# Substitutions in a minibinder against a bacterial KR domain protein

Target, a bacterial KR domain protein (possibly a single domain of it): MRFEGKVVAITGGGSGIGKETAARFIAEGAKVAINGRNLAKLEVAAKEIDPSGKNVVVSAGDIARPETGAVLVNTAISSFGKLDVLVNNAGVFNPKPFLELTEADYDWYLDTILKGKFFTAQAAAKAMMDCPTSTPMRPNCIN

Starting minibinder, 91 residues: GRRAMIIFKLPFDDDDDDNEFSFLFFLLFPIFLALEDLLFNILGGVDPDLAEEAERIQKANLRRARRKGLITDDQYDELSNRVDIQARRYR

This is the structural model for those sequences.
């Protein structure tokens, strides 16, 4: 299995492409933490991805809030001991013609898509740097 | 040892409806690809199997964006070439 022993965090993993990505990682031996705004929907998705209930955990939250990414990363680490991959998928990107974009559209897309993904990636990178080579040689690294 | 990876994927509705050109997708995709590259350097490399999967995810993201009209064929070719260059650096 290509991803045996890997721990993956996925934003927006409760539906669509994020859920399919989670399922693919599980099918190839990974353990996965999924984020989504709707806890009930996220729990349904987790059971569908992994009926055993042992290889998927959920972390409800709105990725547009800066702290949500850190909570997801910490959930992966507390549940599975490390973080190897972040798939920064969450958000809604509904296209609009350029001439119809408003300032509110601009602010919402940048605050939700760019800001949310940036700080989620920052939290993940910080956690990954505590084990920068993914080796068990450092005392504080948990595999 | 194996290394960590951060993959940025621009989400969009997966409906079959044609969409109009999205300036924000064309603008944001290369920014996120550059951030992936920066984080690859900071994190000290990448697992080859993860690098292959990241390339597949990004190519699928671009193919779907082109199919939905969010980017033109020429823009697809440009962005796909950037993904190819990045994938060679990871392997």
């Amino acid at each position: 299995m290509r991803f045996e022993g890997k721990v993956v965090a996925i934003t927006g993993g409760g539906s669509g492409i994020g859920k399919e990505t989670a399922a693919r990682f599980i099918a190839e031996g990974a353990k996965v933490a999924i984020n989504g705004r709707n806890l009930a929907k996220l729990e349904v998705a987790a059971k569908e991805i992994d009926p055993s209930g042992k290889n998927v955990v959920v972390s409800a939250g709105d990725i547009a809030r800066p702290e949500t990414g850190a909570v997801l990363v910490n959930t992966a680490i507390s549940s599975f001991g490390k973080l190897d991959v972040l798939v920064n998928n969450a958000g809604v990107f509904n296209p609009k013609p350029f001439l119809e974009l408003t300032e509110a559209d601009y602010d919402w897309y940048l605050d939700t898509i760019l800001k949310g993904k940036f700080f989620t990636a920052q939290a993940a990178a910080k956690a990954m740097m505590d084990c920068p080579t993914s080796t068990p040689m450092r005392p504080n690294c948990i595999n | 040892g194996r290394r960590a990876m951060i993959i940025f994927k621009l989400p969009f509705d997966d409906d079959d409806d044609d969409n109009e050109f999205s300036f924000l997708f064309f603008l944001l995709f290369p920014i996120f690809l550059a951030l992936e590259d920066l984080l690859f350097n900071i994190l000290g490399g990448v697992d080859p199997d993860l690098a292959e999967e990241a390339e597949r995810i990004q190519k699928a993201n671009l193919r779907r964006a082109r199919r939905k009209g969010l980017i033109t064929d020429d823009q697809y070719d440009e962005l796909s070439n950037r993904v190819d260059i990045q994938a060679r650096r990871y392997r």

The binder's strand, M5 to K9, forms backbone hydrogen bonds with target D84, L86 and N88. Its first helix runs across a largely hydrophobic surface, from target F93, F98 and Y109 to M128 and M129. Its second helix meets target R2, F3, I17 and R24. Residues belong to the binder unless identified as the target's.

Every structure and every effect on binding here is computed, not measured.

## 1. F32M

F32, in the first helix, rests against target I113, L114 and K117. Predicted affinity is essentially unchanged by methionine. M32 keeps only the contact with target L114, which suggests that the ring's wider reach is dispensable.

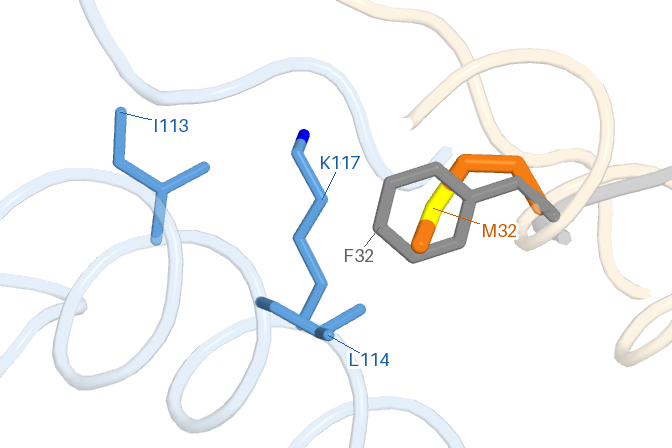
F32M beside target I113, L114 and K117, with the old side chain in gray, the new one in orange and target residues in blue. Here and below, any dashes link polar atoms that lie close in one sampled model; the text follows the consensus of the predictions, so the two can differ.

## 2. L50E

L50, in the second helix, sits against target F3 and V85. The variant ranks about level with the start. E50 keeps target V85 and exchanges target F3 for a salt bridge with target K6, so the gain and loss may cancel.

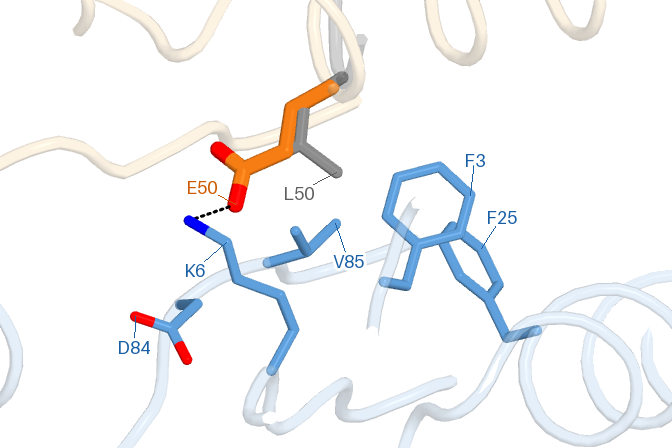
L50E with target F3, K6 and V85.

## 3. P11M

P11 lies in the loop after the strand and contacts target G91. The calculation has no real preference between proline and methionine. M11 only grazes target N89, and F25 loses contact with target F93. The longer side chain apparently finds no pocket.

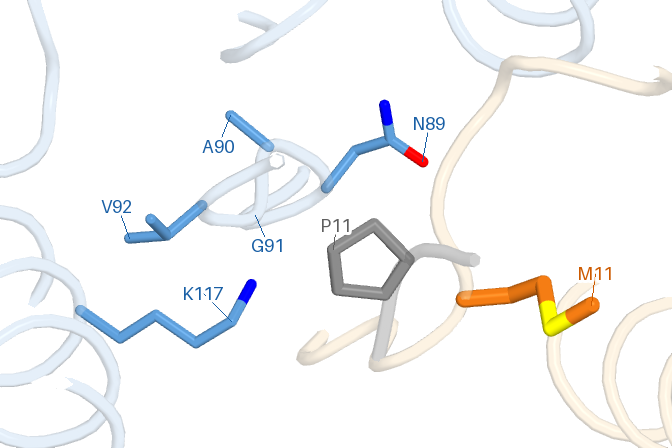
P11M near target N89, A90 and G91.

## 4. M5F

The strand residue M5 pairs with the backbone of target D84 and L86. Predicted binding stays much the same. F5 makes the same hydrogen bonds, as expected of a position that works through its main chain. Elsewhere, F12 gains target I17 and I42 loses target M129.

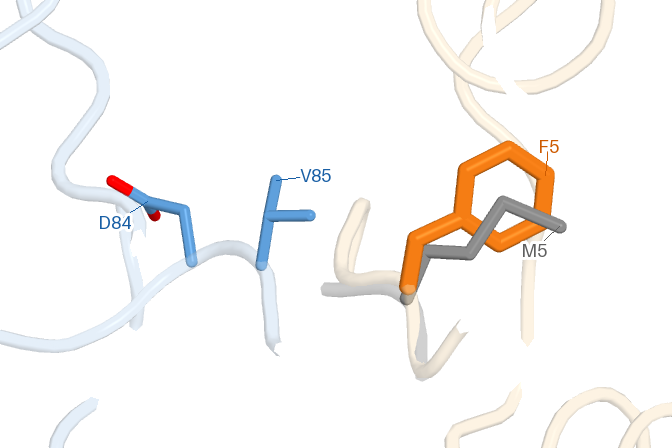
M5F alongside target D84 and V85.

## 5. D47G

D47, in the loop between the first two helices, forms a salt bridge with target K6. Glycine leaves predicted affinity about where it was. G47 has no stable contact with the target, so the bridge probably contributes little.

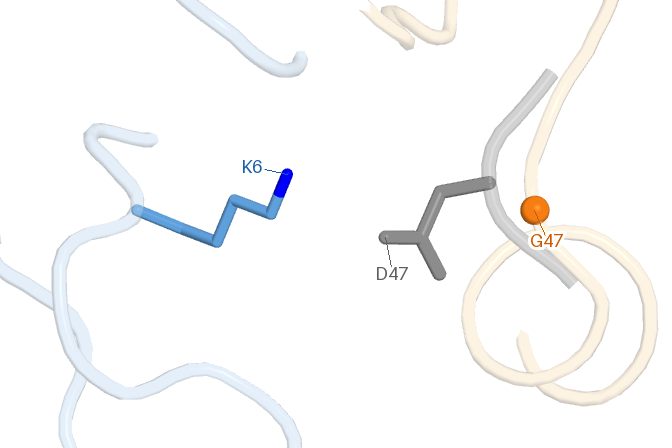
D47G and target K6.

## 6. A4V, D13I, F23Y

A4, just before the strand, contacts target D84 and M128. Loop residue D13 has no consistent partner, and F23 in the first helix lies against target F98. Together, the substitutions make no appreciable difference to the ranking. V4 keeps alanine's partners, I13 brushes target F93 and N94, and Y23 leaves target F98. New contacts, such as F21 with target P95, may offset that loss.

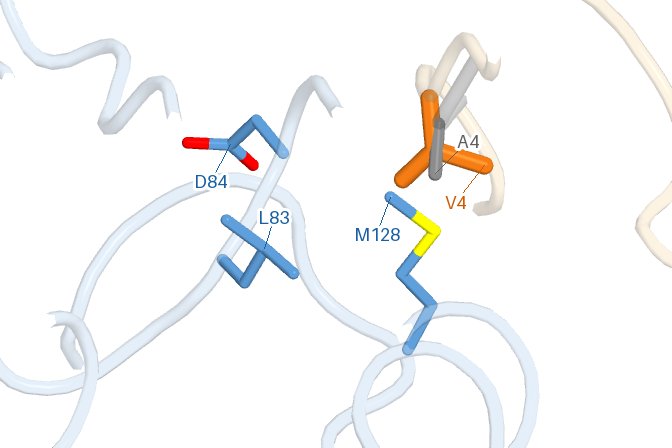
A4V with target L83, D84 and M128.

## 7. N19H, L43I, I57K

L43, in the first helix, rests on target M128. Loop residue N19 grazes target P95, and I57 in the second helix grazes target T21. This combination is predicted to weaken binding greatly. The binder can no longer be placed reliably, so there are no new contacts to interpret. Branching near the helix backbone at 43 or the added charge at 57 could be responsible, but no substitution is tested separately.

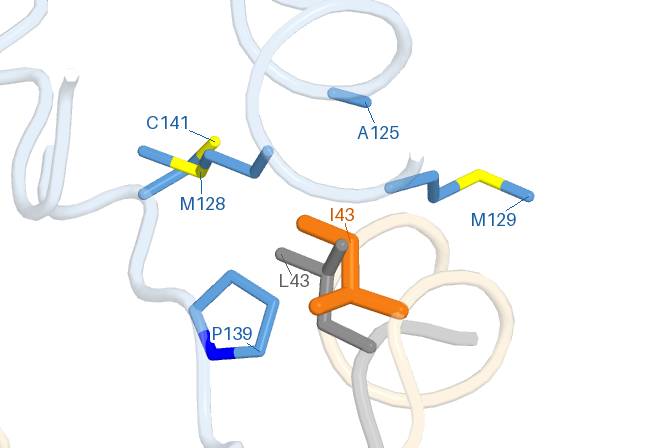
L43I near target A125, M128 and M129.

## 8. F25M

Binder F25, in the first helix, contacts target F93. The substitution is neither favored nor disfavored by the calculation. M25 still meets target F93, suggesting that a flexible hydrophobic chain can stand in for the ring. Nearby, S22 gains contact with target F93 as L24 loses it.

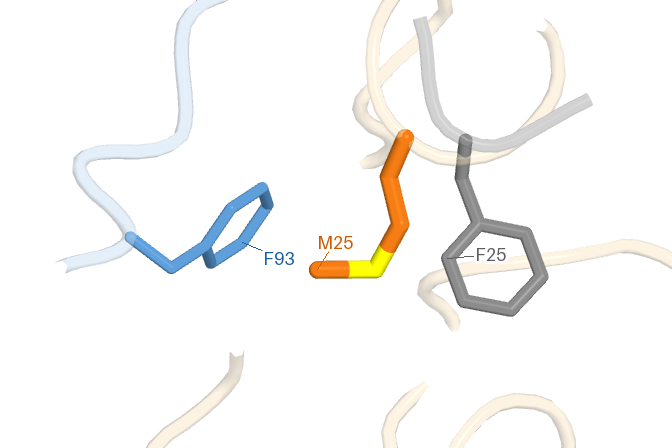
F25M beside target F93.

## 9. E20S

Binder E20 lies against target P97 from the loop before the first helix. Predicted affinity holds steady with serine. S20 has no lasting contact, while F21 gains one with target L101, possibly in compensation.

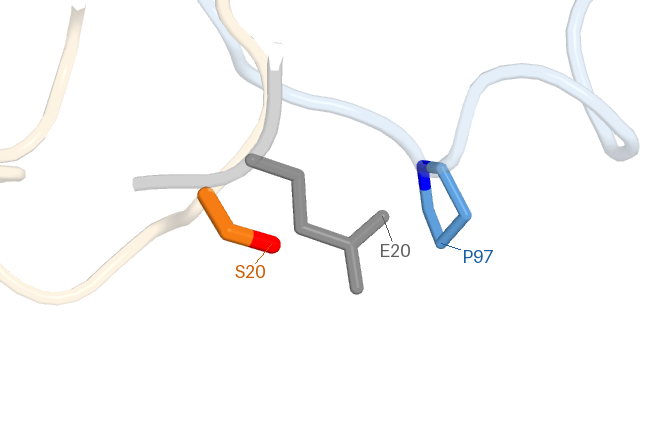
E20S and target P97.

## 10. L39M

L39, in the first helix, only just reaches target A121 and A125. The variant ranks alongside the start. M39 merely brushes target A125, so the position seems peripheral with either side chain.

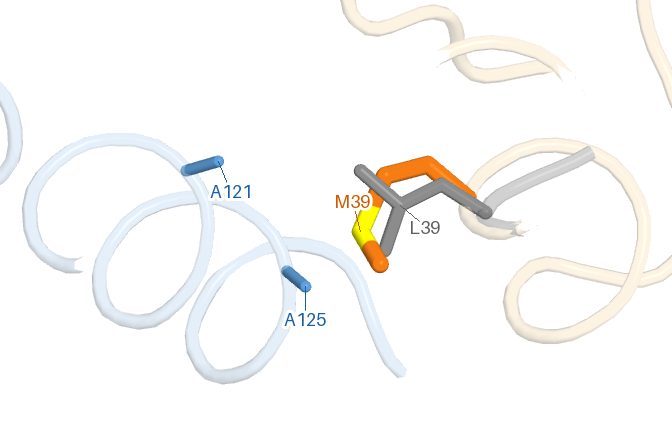
L39M near target A121 and A125.

## 11. A4F

A4 sits ahead of the strand, against target D84 and M128. Predicted binding is neither stronger nor weaker with phenylalanine. F4 has the same partners, while L43 gains target M129 and I6 loses target A121 and A124. As with valine, extra bulk appears to fit without adding anything overall.

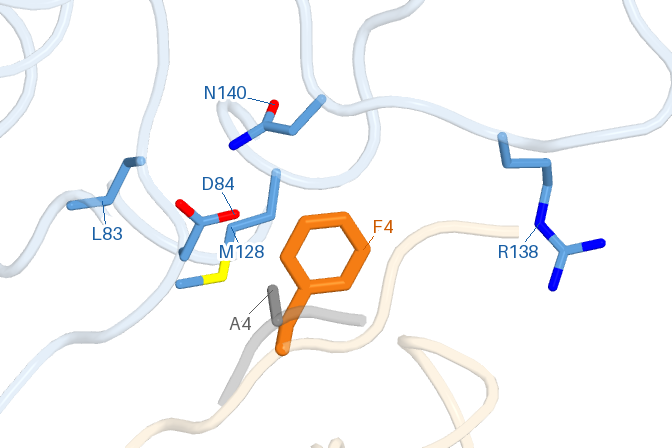
A4F with target L83, D84 and M128.

## 12. I7L, F21L, S22A

In the strand, I7 pairs with the backbone of target L86 and N88 and leans on target V87. In the following loop, F21 skims target K96, and S22 skims target F93 and P95. The ranking hardly moves, and the start remains the best design so far. L7 preserves the strand's contacts, which probably explains the tolerance. L21 meets target F93 as F25 leaves it, and A22 has no regular partner.

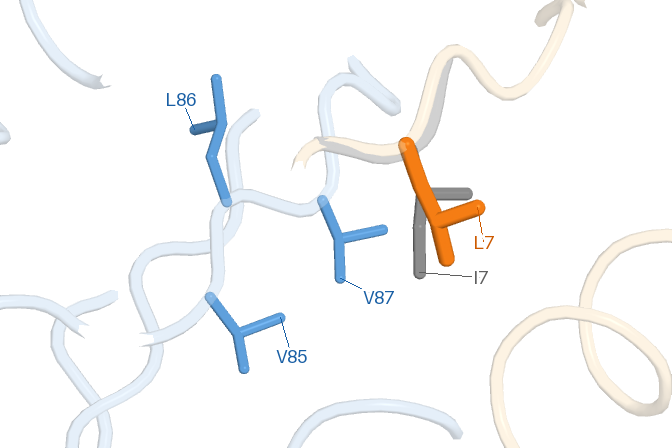
I7L along target V85, L86 and V87.

## 13. L24M

L24, early in the first helix, contacts target F93 and Y109. Methionine is predicted to strengthen binding, and this variant becomes the best design so far. M24 keeps both aromatic partners and adds target L101, while L10 gains target F93. The longer, unbranched chain probably fills this hydrophobic patch more completely.

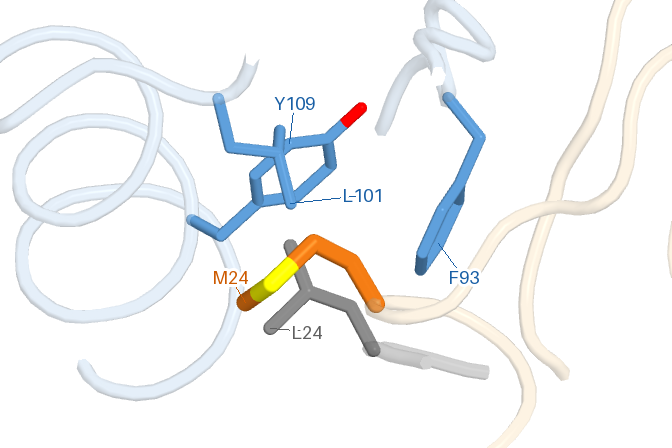
L24M among target F93, L101 and Y109.

## 14. P11A, F12N, F32H

In the M24 design, loop residue P11 lies along target N89, A90, G91 and F93, and F12 grazes target F93. F32 in the first helix contacts target L114 and K117. Predicted affinity shows no real change, and the substitutions are not kept. A11 makes only faint contacts, N12 meets target V92, and H32 adds target I113, hydrogen bonding to its backbone. These gains may balance the lost proline packing.

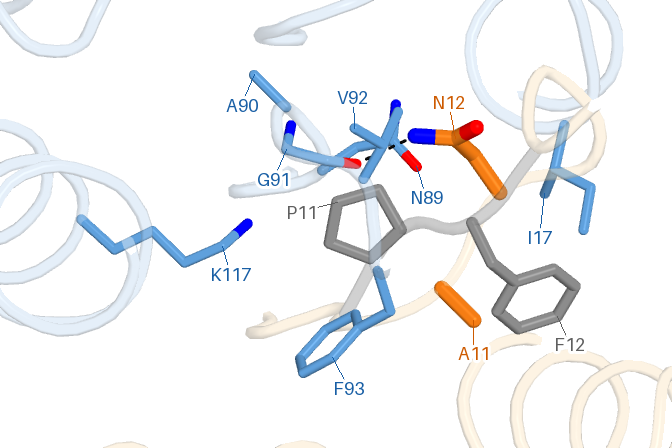
P11A and F12N near target N89, G91, V92 and F93.

## 15. I7R, P11G, E53K

Strand residue I7 pairs with target L86 and N88 and touches target V87, while P11 follows the target loop from N89 to F93. E53, in the second helix, forms a salt bridge with target R2 and contacts target F3 and F25. The calculation strongly disfavors this variant, and no dependable binding arrangement emerges. Arginine may suit the nonpolar neighbor of position 7 poorly, glycine may loosen the loop, and K53 may repel target R2. Their effects cannot be separated.

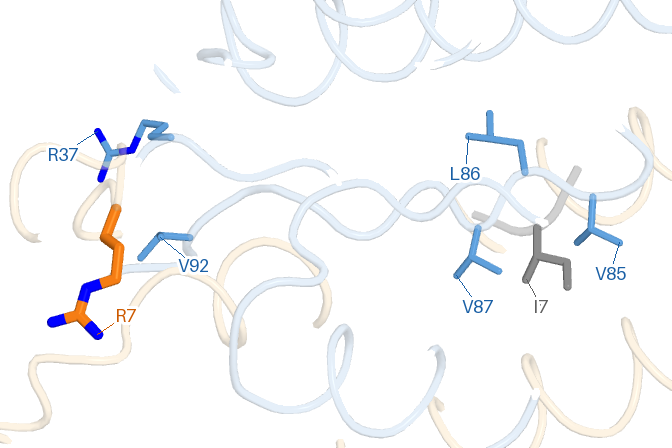
I7R, overlaid on the earlier design's pose, with target V85, L86 and V87.

## 16. K9L, N19Y, N61Q

K9, at the end of the strand, contacts target I17 and N89 and hydrogen bonds to target T21. Its backbone also bonds to target N88 and K117. Neither N19 in the loop nor N61 in the second helix has a steady partner. Predicted binding is stronger than for the M24 design, and all three substitutions are carried forward.

L9 retains the backbone bonds and target N89, giving up target I17 and T21 but gaining target V87. Y19 settles against target P95, and Q61 just brushes target I17. Added nonpolar packing at 9 or 19 is a plausible cause, though neither can be credited alone.

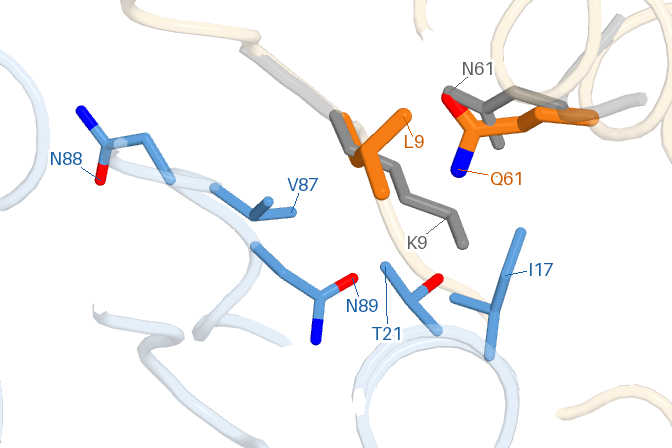
K9L and N61Q with target I17, T21, V87 and N89.

## 17. I6V, F25I, I42Y

I6 projects from the strand among target L86, A121, A125 and M128. In the first helix, F25 contacts target F93 and I42 contacts target M129. The variant ranks lower than the best design so far and is dropped. V6 no longer reaches target A121 or A125, Y42 scarcely meets target M129, and I25 keeps target F93. Looser packing against the target helix may explain the decline, without singling out one substitution.

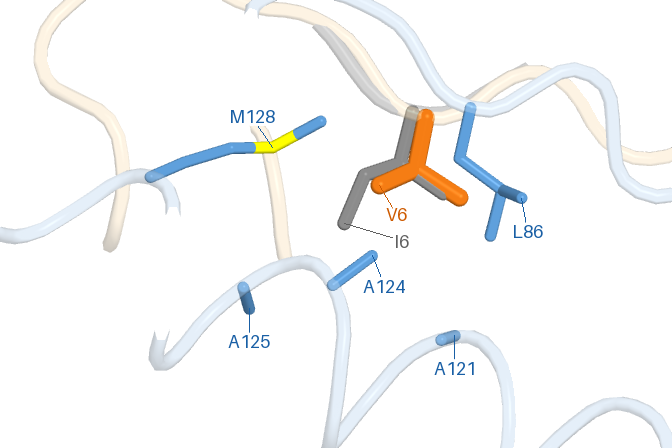
I6V among target L86, A121, A125 and M128.

## 18. R2Y

Binder R2, in the N-terminal loop, lies against target M128 and hydrogen bonds to its backbone. Predicted affinity is about equal with tyrosine, so arginine stays. Y2 contacts target M129 instead, apparently an even exchange.

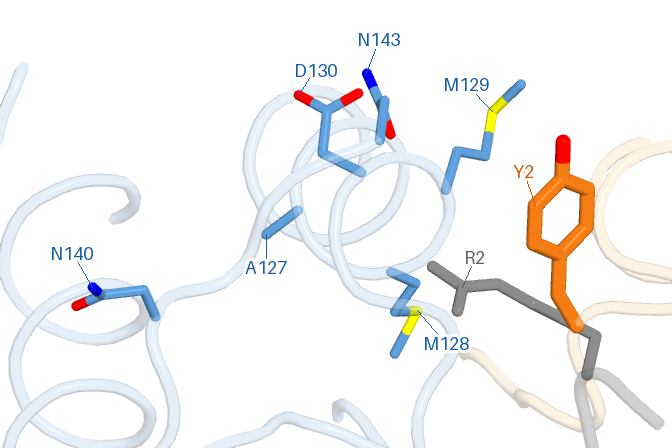
R2Y near target M128 and M129.

## 19. L9I

L9 contacts target V87 and N89 from the strand's end, with backbone bonds to target N88 and K117. Predicted affinity increases with isoleucine, and the substitution is kept. I9 preserves these interactions and recovers target I17, although I7 loses target V87 and L50 loses target F25. Branching closer to the backbone seems to let it span target I17 and V87, where leucine reaches only the latter.

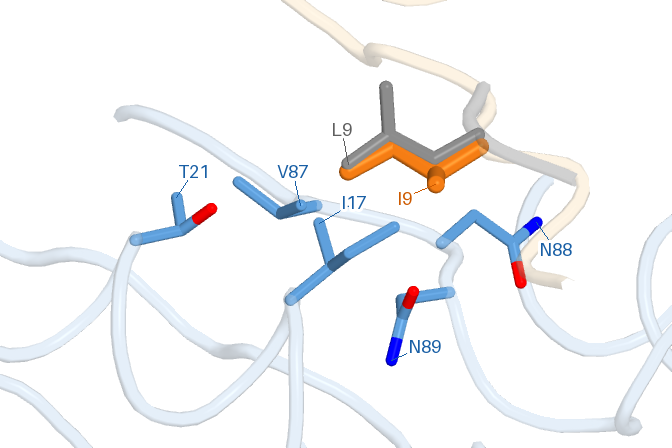
L9I with target I17, V87, N88 and N89.

## The resulting design

Best design overall: GRRAMIIFILPFDDDDDDYEFSFMFFLLFPIFLALEDLLFNILGGVDPDLAEEAERIQKAQLRRARRKGLITDDQYDELSNRVDIQARRYR

This design carries K9I, N19Y, L24M and N61Q. It ranks far higher than the start, and its interface is predicted with confidence.

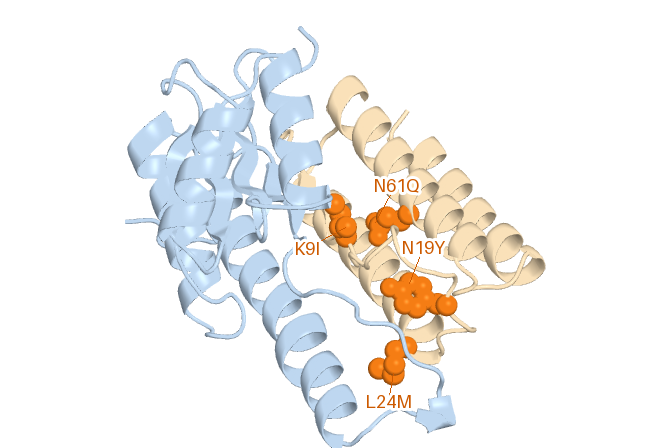
The whole final complex, with the target in pale blue, the binder in pale orange and side chains that differ from the start as orange spheres.

## What this target wants from a binder

The predictions favor a strand whose backbone at positions 5, 7 and 9 pairs with target D84, L86 and N88, surrounded by closely fitting hydrophobic side chains. Two preferences rest on single substitutions. Isoleucine is favored over leucine at 9, between target I17 and V87, and methionine over leucine at 24, among target F93, L101 and Y109. Y19, against target P95, and Q61 belong to the favored design, but their individual value is unknown.

The modelled interface also relies on nonpolar I6, F8, I42 and L43 along the target helix that ends at M129, and on L10, F12, F25 and L28 around target F93. Acidic E53 complements target R2 and R24. Positions 2, 4, 5, 20, 32, 39, 47 and 50 accept the replacements tried with little predicted effect, as do 11 and 25 with methionine.

What to avoid is less certain, because every disfavored variant combines several substitutions. The predictions argue for caution with positive charge at 7, 53 or 57, glycine at 11, a shorter side chain at 6, and reshaped side chains at 42 or 43. Overall, they favor preserving the strand pairing and choosing hydrophobic shapes that reach further into the neighboring patches.